# A helical minibinder against a Chryseolinea receiver domain

The binder covered a mostly helical surface of a response regulator receiver domain-containing protein from Chryseolinea, where exposed aliphatic side chains lay among charged ones. The starting design, 63 residues long, rested its second and third helices there.

Target sequence: MIKRILFIDDNAEDGRIFQQIIQESFSSIAIDFASSGSQAFALLSKTRTDVIFLELIIPGMDGIECLTKLKINRNTKKIPVVLYTASKNEMEKKLALKLGAFDIISKTSNLSIRTDKIKKILSLSDHH

Starting binder: MRSERYREFLRRLIRENLRRFADQFGPEDFDEIIEYMVDIIEDMSDEEAEFLIERFIRVLRNQ

Computed backbone of the complex, before any changes:
């Protein structure tokens, strides 16, 4: 059961849209927001996170480095990481999947498509 | 798919490049990281492998 999401993105508008999608679709999922890798790891040390949504393009943070840190750390490596990103870098996205990202959602998709993908992913992550 | 000999070459190469960071982890954890990297890199082009190795080093250096 997914009860807590960590959303790693420095874009406040994208965070607001994501929160709206979750609140309209799911009644009891908490969302933590982090605008940097350091903030994300601080939150991960304090709370039990069930799924991570990660933007690859954040000023001052390399998204592949962030994903790598999540996957090499014994305490976070089992948390599914979904890329939720505006990145058009196909090599970077391919690499993220090889690093163990669960799936990729493009922020450039229309809202209906993004919403459907988020809902499907959260339903699949609920089931082992 | 590459041979087990190639995988062993990659293990040695990656271990040599990351050796100075081994103290950040328990020995079991470091070996797991080496195997994780080998599994990812063995099917990559040289350019993709270089890109990934650079990121791993940066992650470990900044820990």
């Amino acid at each position: 059961m997914i009860k807590r999401i960590l959303f790693i993105d420095d874009n406040a508008e994208d965070g607001r849209i994501f929160q709206q999608i979750i609140q309209e679709s799911f009644s009891s999922i908490a969302i933590d927001f982090a605008s940097s890798g350091s903030q994300a790891f601080a939150l991960l040390s304090k709370t039990r996170t069930d799924v991570i949504f990660l933007e690859l393009i954040i000023p001052g943070m390399d998204g592949i480095e962030c994903l790598t840190k999540l996957k090499i750390n014994r305490n976070t490596k089992k948390i599914p990481v979904v890329l939720y990103t505006a990145s058009k870098n196909e090599m970077e996205k391919k690499l993220a999947l090889k690093l163990g990202a669960f799936d990729i959602i493009s922020k450039t998709s229309n809202l209906s498509i993004r919403t459907d993908k988020i809902k499907k992913i959260l339903s699949l992550s609920d089931h082992h | 798919m590459r041979s087990e000999r190639y995988r062993e070459f990659l293990r040695r190469l990656i271990r040599e490049n990351l050796r100075r960071f081994a103290d950040q982890f328990g020995p079991e954890d470091f070996d797991e990281i080496i195997e994780y990297m080998v599994d990812i890199i063995e099917d990559m082009s040289d350019e993709e492998a270089e890109f990934l190795i650079e990121r791993f080093i940066r992650v470990l250096r900044n820990q």

All structures and binding effects here were computed, not measured at the bench. Each design was made from the best so far, the incumbent, and compared with it. Replacements are always in the binder, and the partners named for them belong to the target.

## The charged rim and nonpolar centre

The first design changed aspartate 29 to threonine, glutamate 32 to lysine, glutamate 48 to isoleucine and arginine 55 to glutamine. The originals formed salt bridges with target Arg74, Lys77, Lys94 and Asp62, respectively. It ranked lower, with no reliable binding pose. Losing so much charge pairing probably hurt.

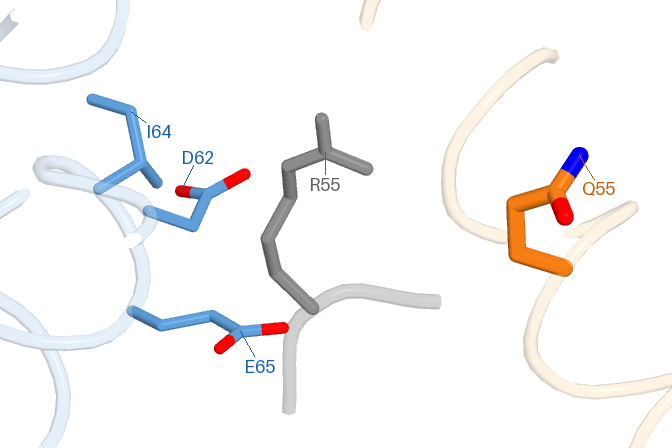
Arginine 55 to glutamine, overlaid on the incumbent's pose near Asp62, Ile64 and Glu65, with the old side chain gray, the new orange and target residues blue. These views use one predicted model apiece and draw its polar contacts as dashes; the text counts only contacts that most of the models share.

Next came leucine 52 to methionine and valine 59 to leucine. Leu52 lay against target Leu95 and Leu99, and Val59 against Glu65, Thr68 and Lys69. Predicted binding was essentially unchanged, so the incumbent stayed. Leu59 kept the same partners and Met52 only Leu95, while binder Met44 and Glu48 lost their contacts. Similar nonpolar side chains seemed tolerable here.

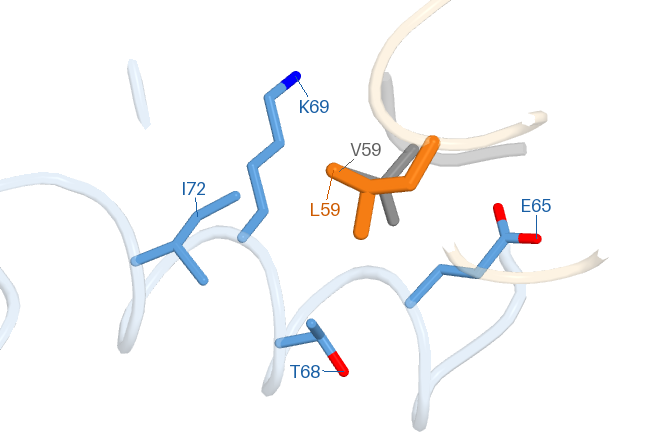
Valine 59 to leucine beside target Glu65, Thr68, Lys69 and Ile72.

Aspartate 43 to tryptophan and methionine 44 to tryptophan altered a loop that grazed target Lys98 and rested on Leu95. This was a poorer predicted binder, and its placement was uncertain. Adjacent indole rings may have been too bulky.

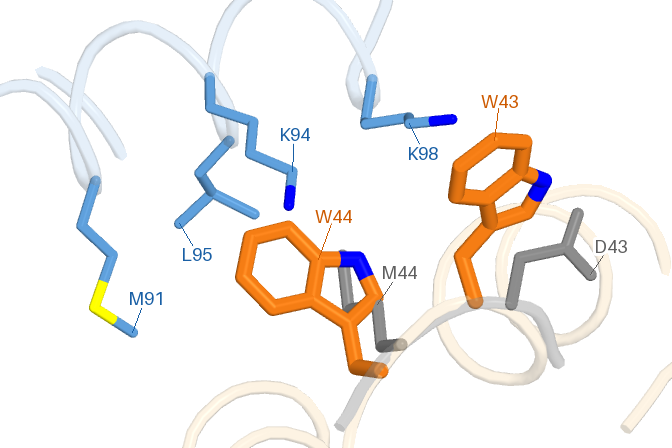
Tryptophan replacements at 43 and 44 near target Met91, Lys94, Leu95 and Lys98.

## Around target Ile72 and Leu99

Another design combined tyrosine 36 to glutamate, phenylalanine 51 to leucine, leucine 52 to tryptophan and arginine 55 to asparagine. Tyr36 contacted target Ile72 and Leu99 and hydrogen-bonded to the Leu99 backbone. Phe51 and Leu52 shared Leu95, and Arg55 paired with Asp62. The set was expected to reduce affinity and gave no dependable pose. A carboxylate among aliphatic side chains was one plausible cost.

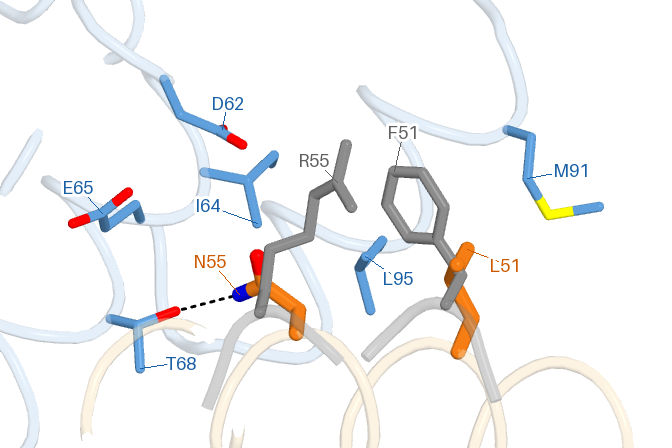
Arginine 55 to asparagine and phenylalanine 51 to leucine near target Asp62, Ile64, Met91 and Leu95.

Tyrosine 36 to phenylalanine removed the hydroxyl beside target Leu99, and arginine 58 to tryptophan replaced a partner of Glu65. The design ranked lower and could not be placed with confidence. Either the hydrogen bond or the salt bridge could have mattered.

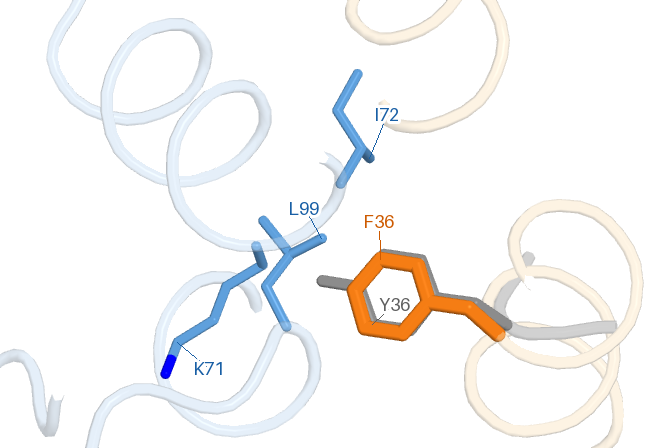
Tyrosine 36 to phenylalanine beside target Lys71, Ile72 and Leu99.

Isoleucine 33 to glutamine and leucine 60 to lysine both concerned target Ile72, which Ile33 pressed against and Leu60 only brushed. Predicted affinity fell, and no clear pose emerged. Polar groups presumably made poor cover for an isoleucine.

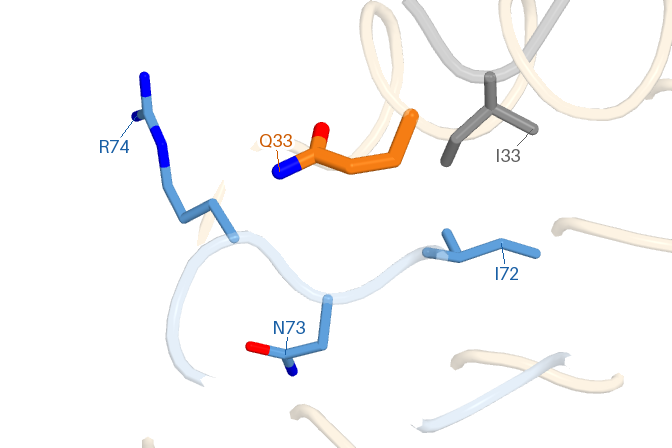
Isoleucine 33 to glutamine near target Ile72, Asn73 and Arg74.

Aspartate 23 to glycine, at a position without a steady partner, accompanied tyrosine 36 to leucine, isoleucine 40 to valine and phenylalanine 51 to alanine. Those three residues together covered target Ile72, Met91, Leu95, Lys98 and Leu99. The result was a poorer predicted binder with an unresolved pose. Shrinking them all may have removed too much packing.

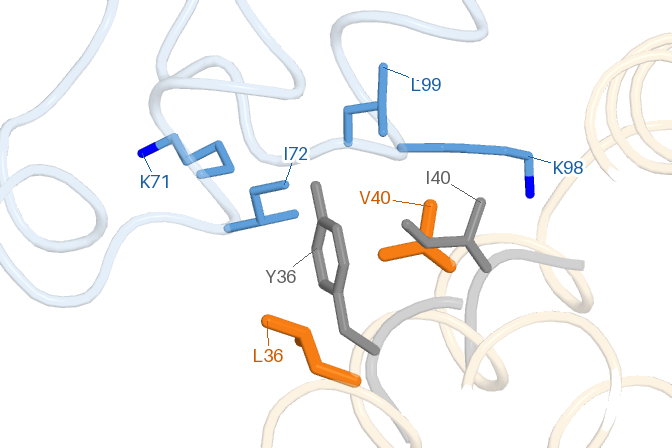
Isoleucine 40 to valine and tyrosine 36 to leucine, overlaid on the incumbent's pose near target Ile72, Lys98 and Leu99.

The next design carried tyrosine 36 to methionine, glutamate 48 to aspartate, phenylalanine 56 to methionine and leucine 60 to tyrosine. Tyr36 and Phe56 shared target Leu99, Glu48 paired with Lys94, and Leu60 grazed Ile72. It ranked lower, without a convincing pose, perhaps because flexible chains had replaced the central rings.

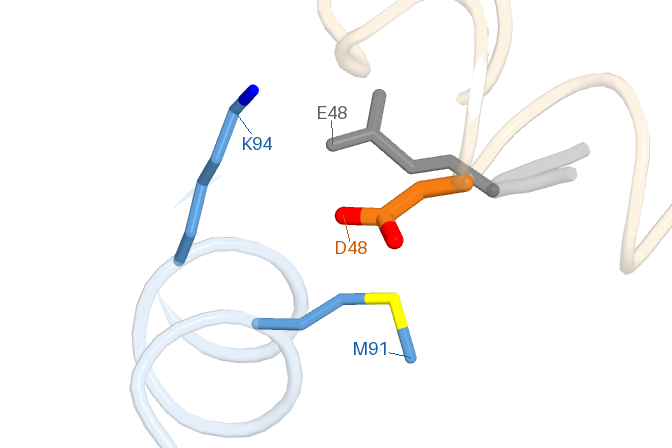
Glutamate 48 to aspartate, overlaid on the incumbent's pose beside target Met91 and Lys94.

## The second helix and the C-terminus

Isoleucine 40 to valine was paired with glutamine 63 to methionine. Ile40 lay against target Lys98 and Leu99, while Gln63 scarcely reached Lys69 and Ile72. This design ranked far higher and became the incumbent. Met63 settled onto Lys69 and Ile72, Val40 kept Leu99, and binder Tyr36 gained Lys71, although Met44 and Glu48 lost their contacts. Nonpolar cover from methionine was an attractive explanation, but neither replacement was tested alone.

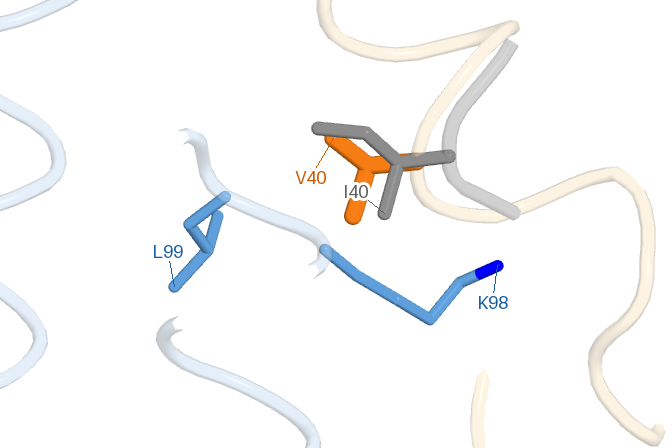
Isoleucine 40 to valine beside target Lys98 and Leu99.

Glutamate 32 to valine and tyrosine 36 to phenylalanine replaced the partners of target Lys77 and the Leu99 backbone. They were expected to reduce affinity sharply. Val32 barely reached Lys77, and Phe36 kept its packing but not the hydrogen bond. Binder Met63 also left Lys69 and Ile72. Despite some contacts regained elsewhere, the polar links seemed to help seat the binder.

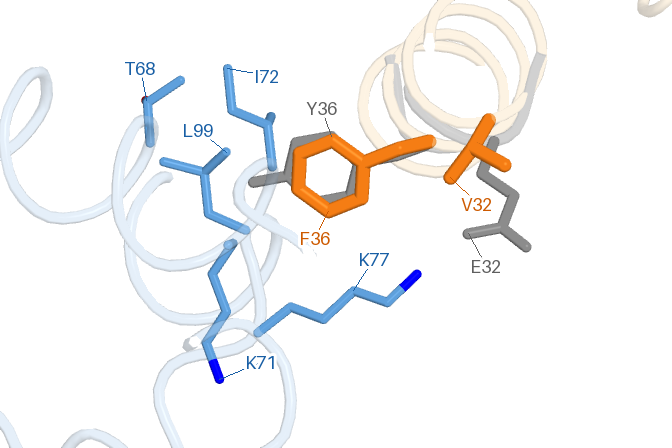
Tyrosine 36 to phenylalanine and glutamate 32 to valine near target Lys71, Ile72, Lys77 and Leu99.

Aspartate 29 to glutamate came with leucine 52 to methionine. Asp29 now only skimmed target Arg74, and Leu52 rested on Leu95. A better predicted binder resulted, and it took over as incumbent. Glu29 packed against Arg74 and Met52 kept Leu95. Binder Glu32 and Asp43 gained salt bridges to Arg74 and Lys98, respectively, while Phe56 lost Leu99. Better pairing along the basic rim may have accounted for the gain.

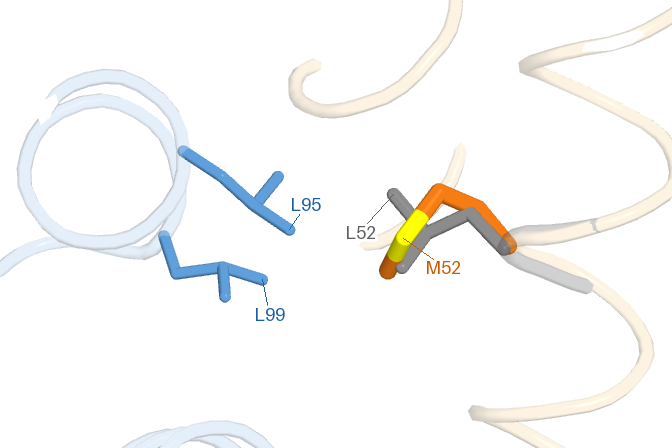
Leucine 52 to methionine beside target Leu95 and Leu99.

Glutamate 32 to arginine, methionine 52 to arginine, valine 59 to alanine and methionine 63 to arginine followed. Glu32 bridged target Arg74 and Lys77, Met52 covered Leu95, and Val59 and Met63 shared Lys69. The design ranked far lower. Arg32 sat near Lys77, the other new arginines made only glancing contacts, and Ala59 kept just Thr68. Charge repulsion and lost packing probably combined.

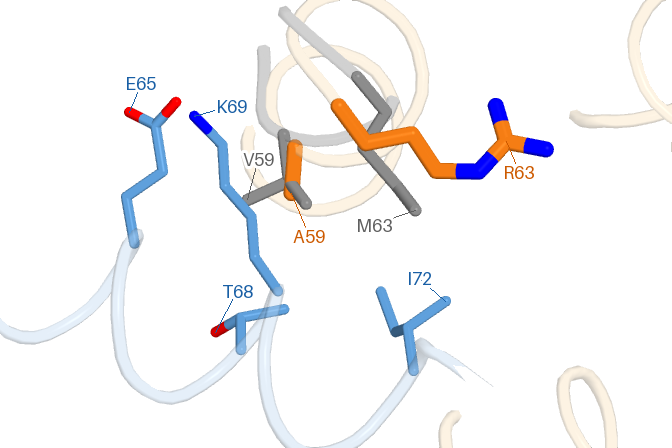
Valine 59 to alanine and methionine 63 to arginine near target Glu65, Thr68, Lys69 and Ile72.

Isoleucine 33 to serine and methionine 63 to phenylalanine changed two residues lying on target Ile72. Expected affinity dropped steeply. Ser33 hardly touched Ile72, and Phe63 kept only Lys69. Binder Phe25 and Met37 picked up Ile72, apparently without making good the loss.

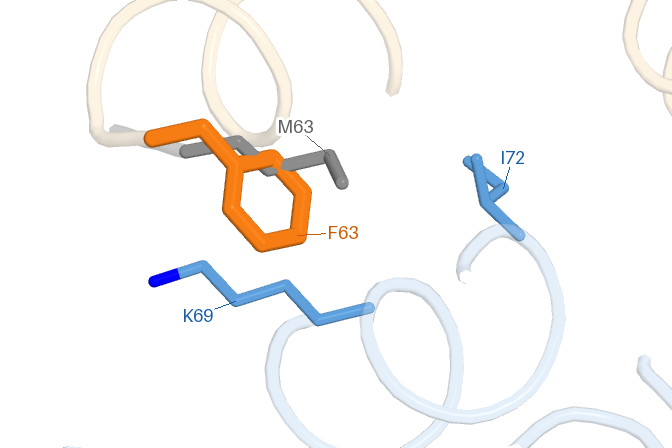
Methionine 63 to phenylalanine beside target Lys69 and Ile72.

Tyrosine 36 to arginine and aspartate 43 to glutamate replaced the ring against target Lys71, Ile72 and Leu99 and the partner of Lys98. This was a much poorer predicted binder, with no trustworthy pose. Arginine was the likelier cause, exchanging a ring for positive charge near a lysine.

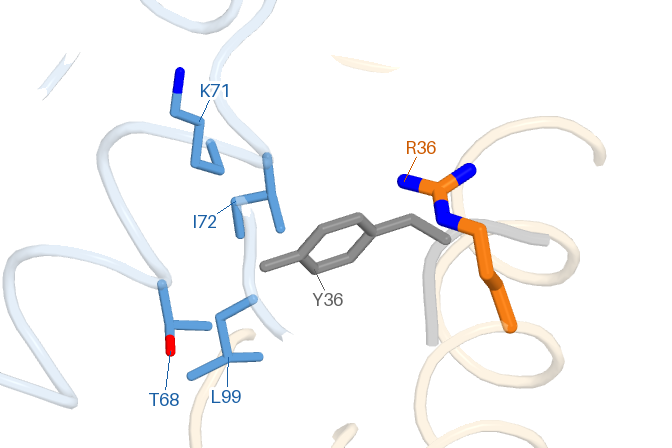
Tyrosine 36 to arginine near target Thr68, Lys71, Ile72 and Leu99.

## The first helix and the helical contact faces

One design made the replacements tyrosine 6 to arginine, isoleucine 14 to leucine, glutamate 28 to glycine and methionine 37 to phenylalanine. The first two positions had no steady partner, Glu28 brushed target Arg74, and Met37 brushed Ile72. The set was expected to enhance affinity and became the incumbent. Phe37 packed against Thr68 and Ile72, while binder Glu29 and Glu32 loosened from Arg74. The ring plausibly filled spare room, though the other replacements could have acted through the binder's fold.

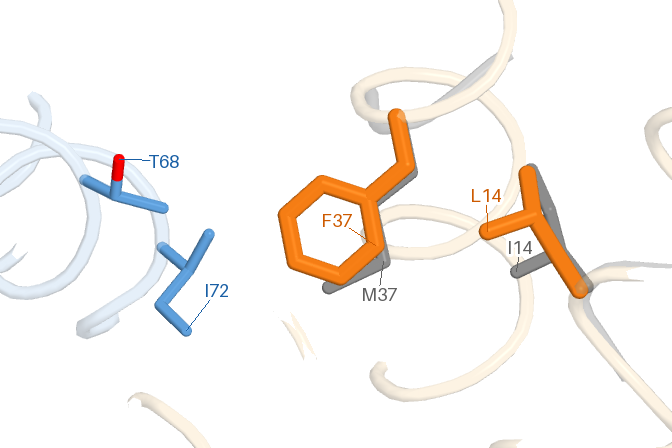
Methionine 37 to phenylalanine and isoleucine 14 to leucine, with target Thr68 and Ile72.

Glutamate 29 to valine and valine 40 to aspartate changed a light contact with target Ile72 and Arg74 and a closer one with Leu99. The design ranked much lower, and its pose was indeterminate. Burying a carboxylate against leucine would probably have been costly.

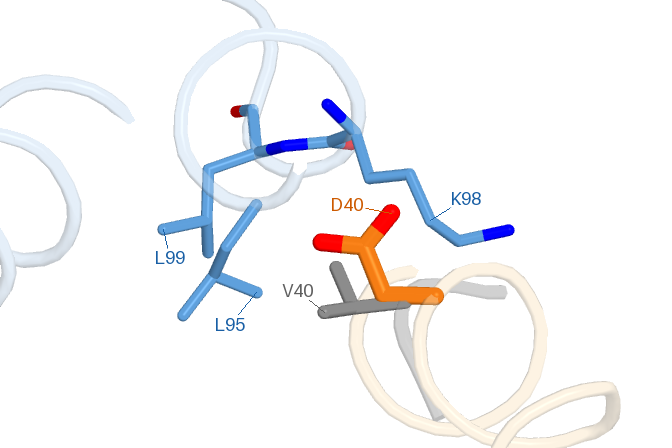
Valine 40 to aspartate, overlaid on the incumbent's pose near target Leu95, Lys98 and Leu99.

Arginine 55 to tyrosine, arginine 58 to histidine, valine 59 to lysine and methionine 63 to leucine were tried together. The arginines paired with target Asp62 and Glu65, while Val59 and Met63 both touched Lys69. Predicted binding weakened greatly, leaving no credible pose. Removing the salt bridges and putting lysine near Lys69 may both have contributed.

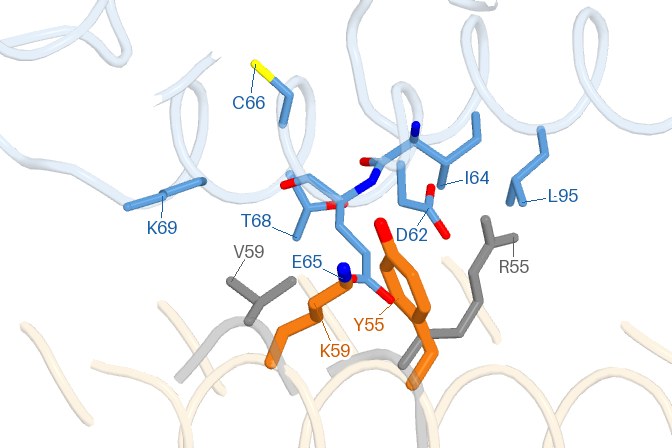
Arginine 55 to tyrosine and valine 59 to lysine, overlaid on the incumbent's pose near target Asp62, Glu65, Thr68 and Lys69.

## The interface as a whole

The best design carried Arg6, Leu14, Gly28, Glu29, Phe37, Val40, Met52 and Met63. It ranked far higher than the start, with a confidently modelled interface.

Final binder: MRSERRREFLRRLLRENLRRFADQFGPGEFDEIIEYFVDVIEDMSDEEAEFMIERFIRVLRNM

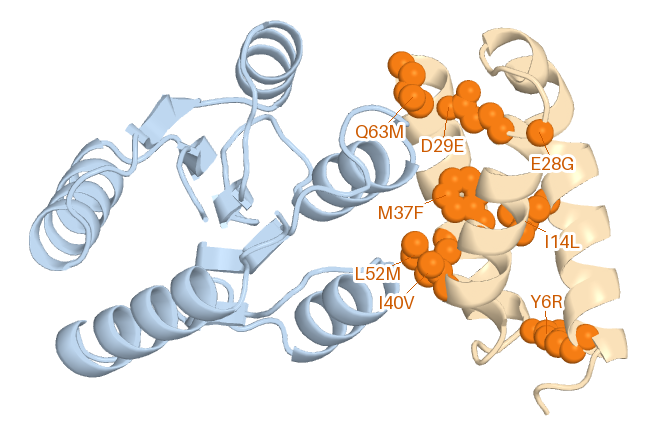
The final complex, with the target pale blue, the binder pale orange and side chains differing from the start as orange spheres.

The predictions favored nonpolar cover for the target's centre: binder Ile33, Phe37 and Met63 on Ile72, Phe56 and Val59 on Thr68, Val40 on Leu99, and Met52 on Leu95. Binder Tyr36 supplied both a ring and a hydrogen bond to the Leu99 backbone, and every design replacing it ranked lower.

At the rim, they favored complementary charges, with binder Glu32 and Asp43 facing target Lys77 and Lys98, and binder Arg55 and Arg58 facing Asp62 and Glu65. They disfavored polar or charged side chains on the nonpolar centre, positive charge beside the target's lysines, and paired tryptophans in the loop. Because replacements always came in groups, these preferences for individual positions remain inferences.